# Substitutions in a minibinder against a DUF4406 domain-containing protein

The target was the DUF4406 domain-containing protein from Dysosmobacter welbionis.

Target sequence: MKIYLAGRIAGDRKYRAKFREAAKALEGMGHVVLNPATLPDGLTDADYMQICMAMLNAADLAVFLPDYRESRGAMVEWAYCQRIGKDCALYMDMTGGGRQ

Starting minibinder: MTEKELEEILKKRGLVGKVRVEIKKDSKSGEVYFKIRLYNKKTGSSVNMWAPIKADPNAEELFKRLKKKSSPIKLLLFVIKFFSESFLEDFLQ

Folding the sequences together gives this model.
Amino acid sequence: MKIYLAGRIAGDRKYRAKFREAAKALEGMGHVVLNPATLPDGLTDADYMQICMAMLNAADLAVFLPDYRESRGAMVEWAYCQRIGKDCALYMDMTGGGRQ
Amino acid sequence: MTEKELEEILKKRGLVGKVRVEIKKDSKSGEVYFKIRLYNKKTGSSVNMWAPIKADPNAEELFKRLKKKSSPIKLLLFVIKFFSESFLEDFLQ
């Protein structure tokens, strides 16, 4: 399936590595991952939101990283998903959660 | 957790509209998922959460048997075993 990753970016110094590790895990399961952490620096907040919403809409599932509730951007995406009935999953459910 | 306890949790959160539980299959990989849909009648929004059935070869068959004879709430109780322990907290906001 096509998966959009949602999670904390602002205030997380390691966000690119976090998203890359999650993307690798989901790609290893056979998914195509739309990873917002691959976008270049220097865009406006409005640019990021517009591009990320397009990725989210194109995806079959929106997958939320464990820290998504700490992110205003991810919580906007979460609310949008619920409003339009978008199919979602938690990252921990997708990857089995066996390391918990 | 009992069916009555689960109903009370959903009611307190406004998720008393429609509860649906389905099996979904990814046609490309053949992977099988449970899908839970919880409708919130107060907001008009819905929670649509997927989890893989994983390496439990009996889960799909047991679900199909339960679906014929069980309420949506009983089906939900069975299926939430395949979801993370934070599942209810994330959906009941």

All structures and binding outcomes here were computed, not measured.

## M49R + F83M

In a word, the prediction for M49R + F83M was worse, and by far. Binder Met49 had packed against target Trp78, Cys88, Ala89 and Leu90, whereas arginine kept only Cys88, suggesting that a charge suited this nonpolar patch poorly. Met83 also barely reached target Asp93, where phenylalanine had rested.

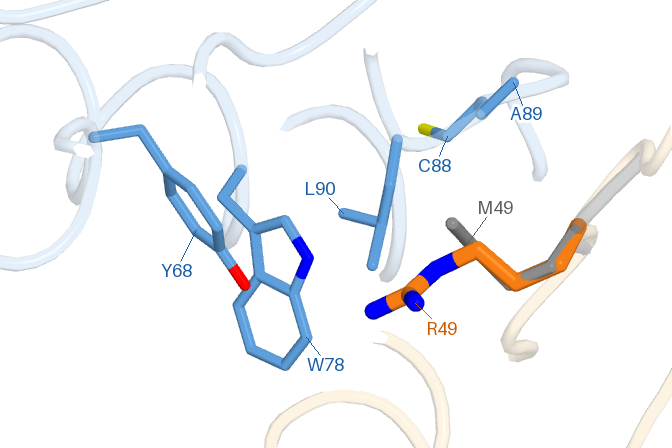
M49R beside target Trp78, Cys88, Ala89 and Leu90, with the old side chain gray, the new one orange and target residues blue. Dashes in these pictures mark polar contacts in a single prediction; the text counts only contacts that most of the models share.

## E89K + F91K

The predicted outcome for E89K + F91K, compared with the parent sequence, was a large loss. The candidate could not be placed confidently on the target. Binder Phe91 had covered target Trp78 and Glu89 had grazed target Arg69, so the lysines may have removed aromatic packing and introduced charge repulsion.

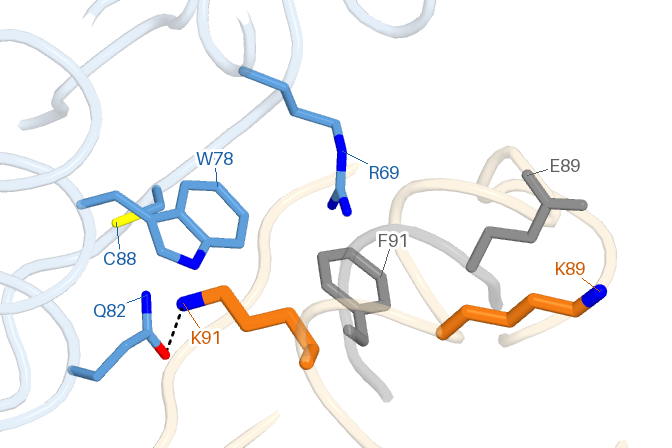
F91K and E89K with target Arg69 and Trp78.

## K54T + D90W

The K54T + D90W candidate was predicted to bind far less tightly than the parent sequence. In the binder's loop, Thr54 lost lysine's contact with target Gly96. Trp90 traded a salt bridge to target Arg69 for packing on target Trp78. The binder shifted and its Phe91 left Trp78, perhaps crowded out.

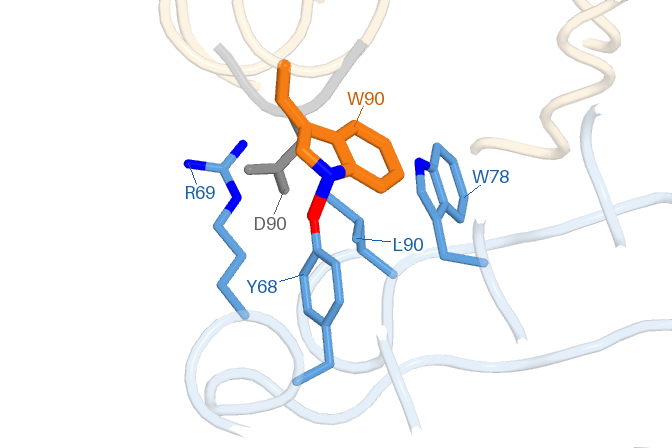
D90W with target Arg69 and Trp78.

## S84H + D90Y

S84H + D90Y made little difference to predicted binding. Binder His84 kept a backbone hydrogen bond to target Asp93, lost serine's other contacts there and gained packing on target Met92. Tyr90 exchanged the target's Arg69 for its Trp78. Gains and losses may have cancelled, and neither substitution was kept.

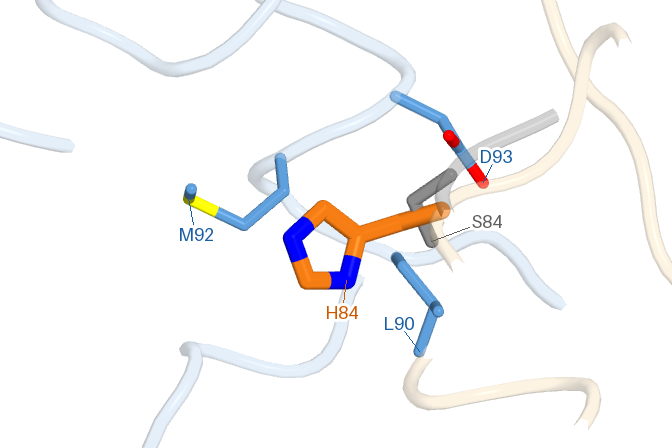
S84H with target Met92 and Asp93.

## F83L + E89N

The predicted effect of F83L + E89N on binding was a reduction. Binder Leu83 only brushed target Asp93, and Asn89 gave up glutamate's marginal contact with target Arg69. As with methionine earlier, an aliphatic side chain seemed a poor replacement for the ring in this loop.

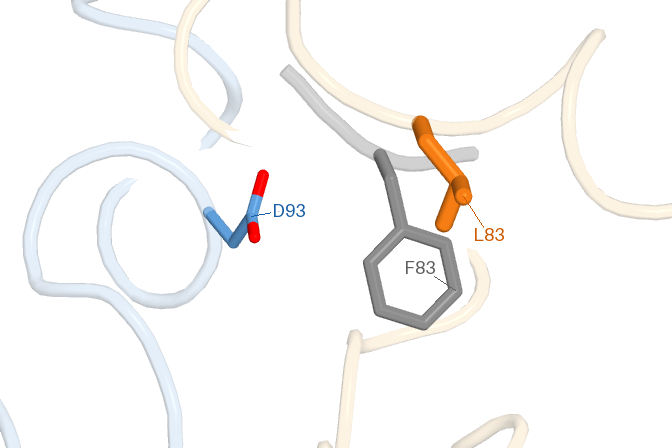
F83L with target Asp93.

## V47I + S86K

With V47I + S86K, the binder's predicted hold became tighter. On the binder's third strand, Ile47 retained valine's contact with target Gln82 and also reached target Trp78. In its fourth helix, Ser86 had scarcely met target Leu90, whereas lysine lay against target Pro66, Leu90 and Met92 and hydrogen-bonded to the Pro66 backbone. Binder Phe87 and Phe91 also settled onto Leu90. Longer side chains probably filled unused space, and both substitutions entered the parent sequence.

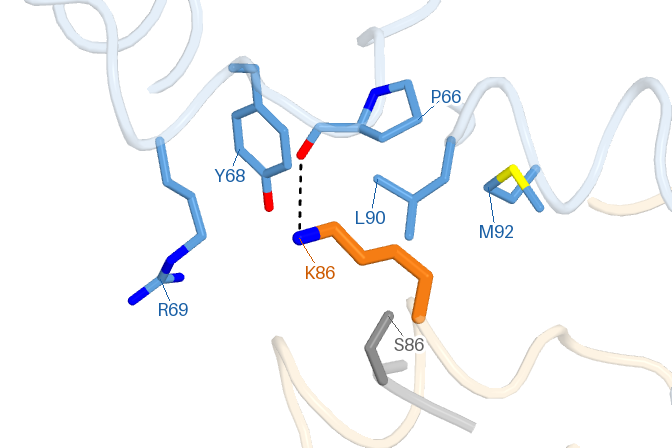
S86K with target Pro66, Leu90 and Met92.

## M49Y + F83Y

Summed up, M49Y + F83Y was predicted to be much worse. Binder Tyr49 added hydrogen bonds to target Asp93 and the Leu90 backbone but lost target Trp78, while binder Ile47 lost both its contacts. Tyr83 stayed on Asp93 but dropped a backbone hydrogen bond that Phe83 had been making to target Arg99. The new polar contacts apparently could not repay these losses.

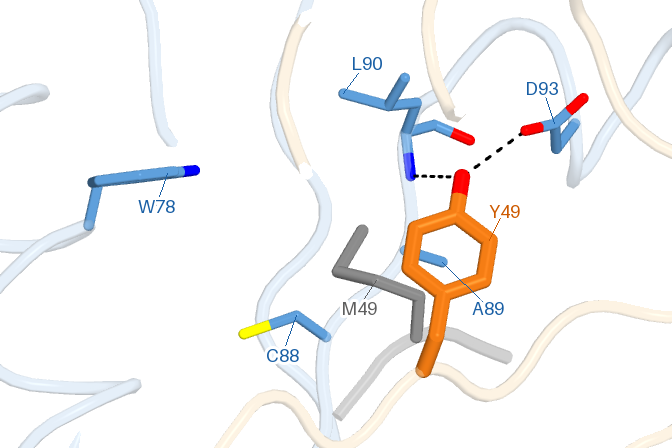
M49Y with target Trp78, Leu90 and Asp93.

## D26G + K54M

Against the parent sequence, D26G + K54M came out as a predicted loss. Binder Gly26 had no side chain to replace aspartate's packing on target Met1, and glycine can also destabilize a strand. Position 54 remained peripheral, grazing target Gly97 instead of Met29 and Met94. Binder Ile47 slipped off target Trp78.

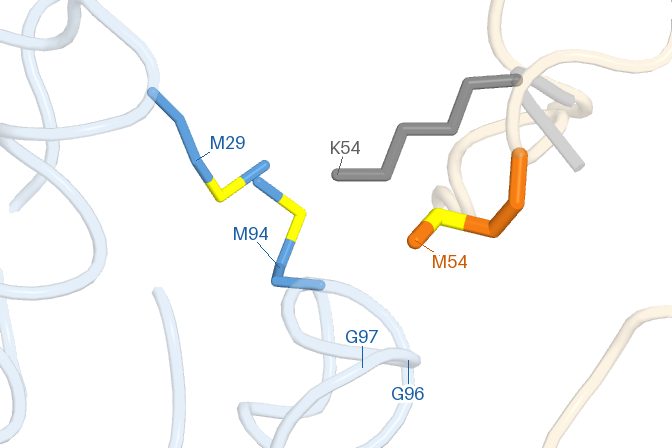
K54M with target Met29, Met94 and Gly97.

## V16K + K64N

The V16K + K64N candidate was expected to bind about as tightly as the parent sequence. Neither binder position, one in a loop and one in the second helix, touched the target consistently before or after. The parent sequence stayed unchanged.

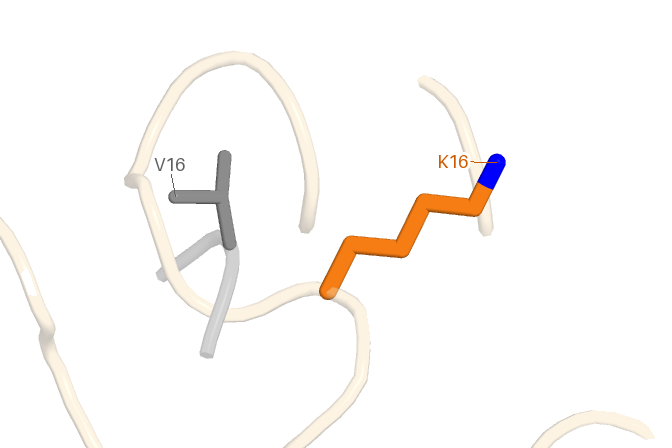
V16K, with no target residue close enough to draw.

## K18G + P57E

K18G + P57E amounted to a gain in predicted binding, and this candidate became the parent sequence. Neither binder position had a lasting target contact before or after, so contacts did not explain the result. Glycine in a loop or glutamate in the second helix might have suited the binder's own fold.

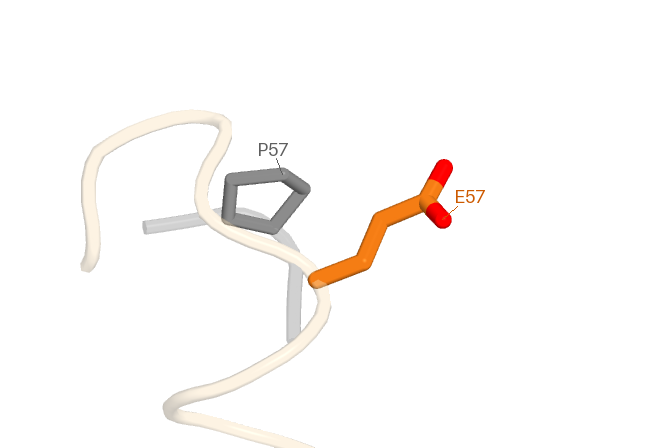
P57E, with no target residue close enough to draw.

## S45E + W50S

Judged against the parent sequence, S45E + W50S reduced predicted binding. Binder Trp50 had packed on target Met1, Leu61 and Asp87 and hydrogen-bonded to Asp87. Serine preserved only the backbone pairing with target Cys88. Glu45 added target Arg83 to the existing Gln82 contact, apparently too little to offset the missing ring.

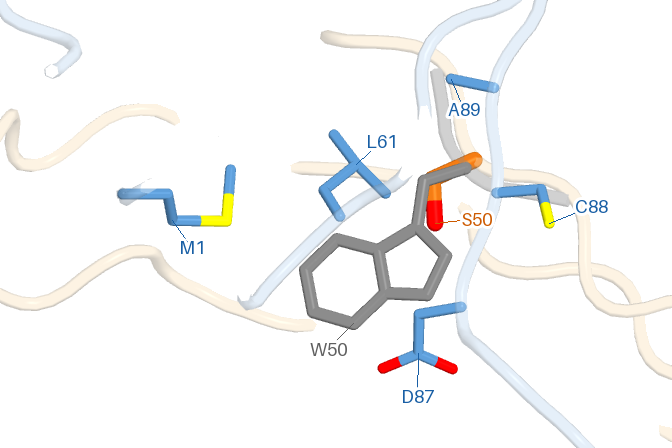
W50S with target Met1, Leu61, Asp87 and Cys88.

## Y33R + D90Y

Y33R + D90Y left the predicted hold far looser, with no reliable bound arrangement. Binder Tyr33 had rested on target Met1 and Met94, and Asp90 by then packed against and hydrogen-bonded to target Tyr68. Since D90Y had appeared in a neutral candidate, arginine beside the methionines was the likelier cause, although the parent sequence had since changed.

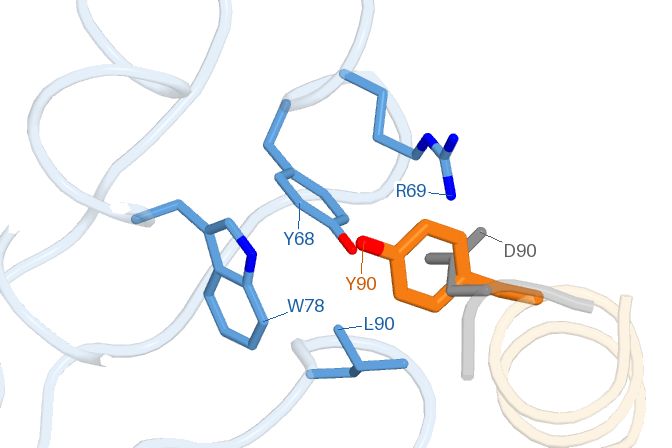
D90Y, laid onto the earlier design's pose, with target Tyr68, Arg69 and Trp78.

## E85K + D90S

The one-word prediction for E85K + D90S was worse. Reversing the charge at binder position 85 removed a salt bridge to target Arg99, and Ser90 did not keep aspartate's contacts with target Tyr68. Binder Lys86 also left target Pro66, suggesting that the two acids had helped seat this helix.

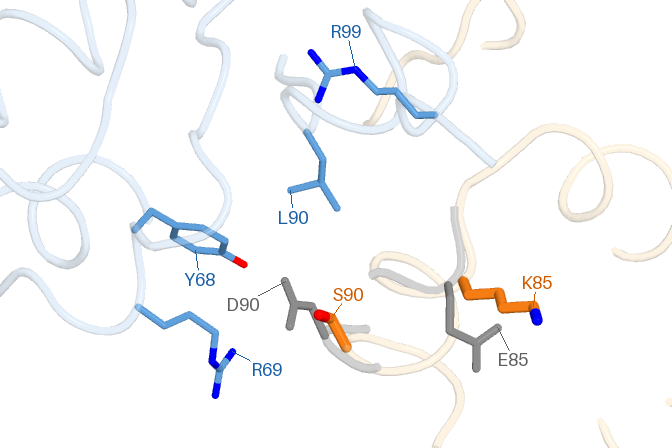
D90S and E85K with target Tyr68 and Arg99.

## D26S + D90E

The computed binding outcome for D26S + D90E was a loss. Binder Ser26, like glycine, failed to hold target Met1. Glu90 formed a salt bridge to target Arg69 but abandoned target Tyr68, and binder Lys86 again lost target Pro66. Side-chain length seemed to matter even with the charge preserved.

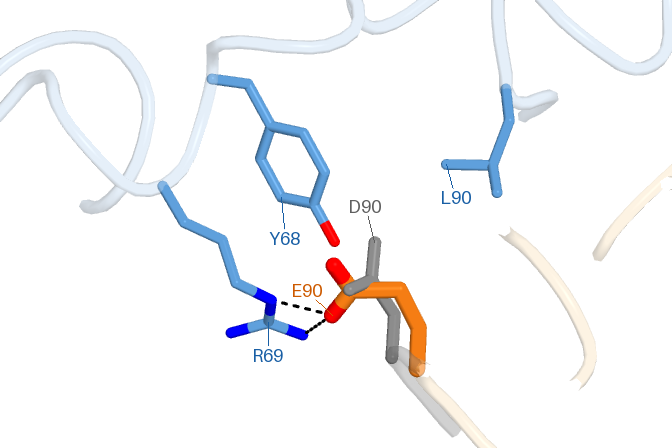
D90E with target Tyr68 and Arg69.

## M49A + W50I

The M49A + W50I candidate was predicted to bind much less tightly than the parent sequence. Binder Ala49 barely reached target Cys88 and left the rest of methionine's patch. Ile50 kept the backbone pairing and packed on target Leu61 and Met94, but lost target Met1 and Asp87. Being hydrophobic was apparently insufficient without the original size and shape.

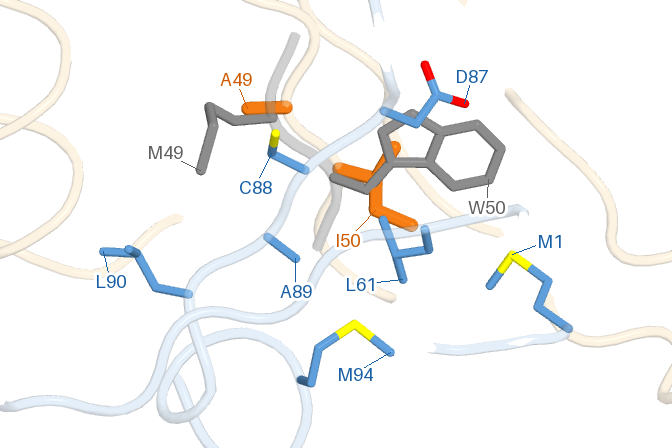
W50I and M49A with target Met1, Leu61, Asp87, Cys88 and Met94.

## K35H + F91W

K35H + F91W was a major setback for predicted binding. On the binder's second strand, His35, shorter than lysine and usually uncharged, lost the salt bridge to target Asp87. Trp91 made no stable contact where phenylalanine had packed on target Trp78 and Leu90, perhaps because the larger ring did not fit.

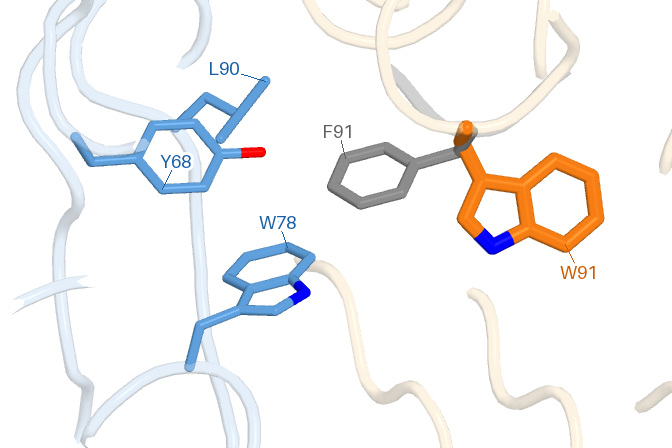
F91W with target Trp78 and Leu90.

## A51L + E85D

The expected effect of A51L + E85D was weaker binding. Binder Leu51 packed on target Asp93, as alanine had, without finding new partners. Asp85 kept glutamate's charge but lost the salt bridge to target Arg99, probably for lack of reach.

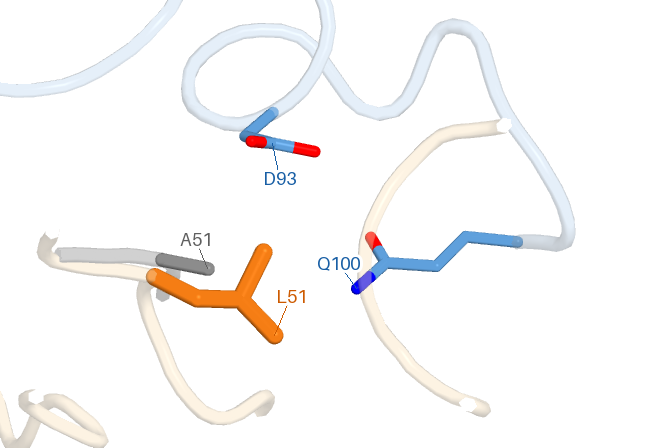
A51L with target Asp93 and Gln100.

## The final design

The best design carried K18G + V47I + P57E + S86K. It was predicted to bind far better than the starting minibinder, with a confidently modelled interface.

Final sequence: MTEKELEEILKKRGLVGGVRVEIKKDSKSGEVYFKIRLYNKKTGSSINMWAPIKADENAEELFKRLKKKSSPIKLLLFVIKFFSEKFLEDFLQ

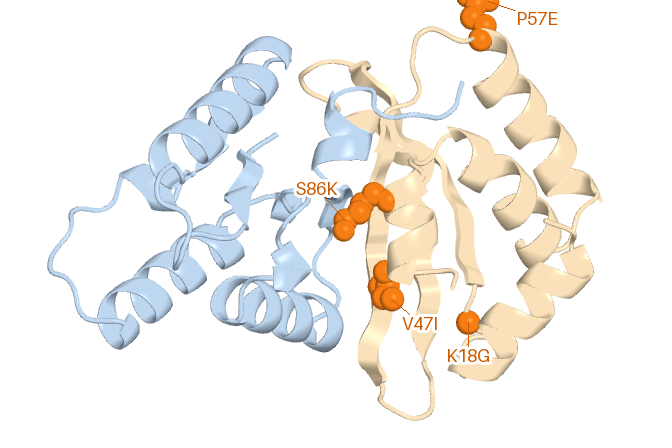
The final complex, with the target pale blue, the binder pale orange and side chains that differ from the start as orange spheres.

## What this target wanted from a binder

Because substitutions came in pairs, preferences at single positions remained inferences. The predictions favored a binder strand paired through the backbones of Ser46, Asn48 and Trp50 with target Gln82 and Cys88. Its side chains supplied much of the packing: branched Ile47 and flexible, nonpolar Met49 at target Trp78, and broad, aromatic Trp50 over target Met1, Leu61 and Asp87. Nearby, they favored binder Asp26 and aromatic Tyr33 against target Met1, and positively charged Lys35 opposite target Asp87.

Around the binder's fourth helix, the predictions favored Phe83 on target Asp93, long, acidic Glu85 at target Arg99, long Lys86 at target Pro66, short, acidic Asp90 at target Tyr68, and Phe91 on target Trp78 and Leu90. Away from the interface, they favored Gly18 and Glu57 together.

They argued against putting charges at binder positions 33, 49 and 91, shrinking 49 or 50, enlarging the ring at 91, shortening salt-bridge partners, or trading the packing around target Trp78 for extra hydrogen bonds.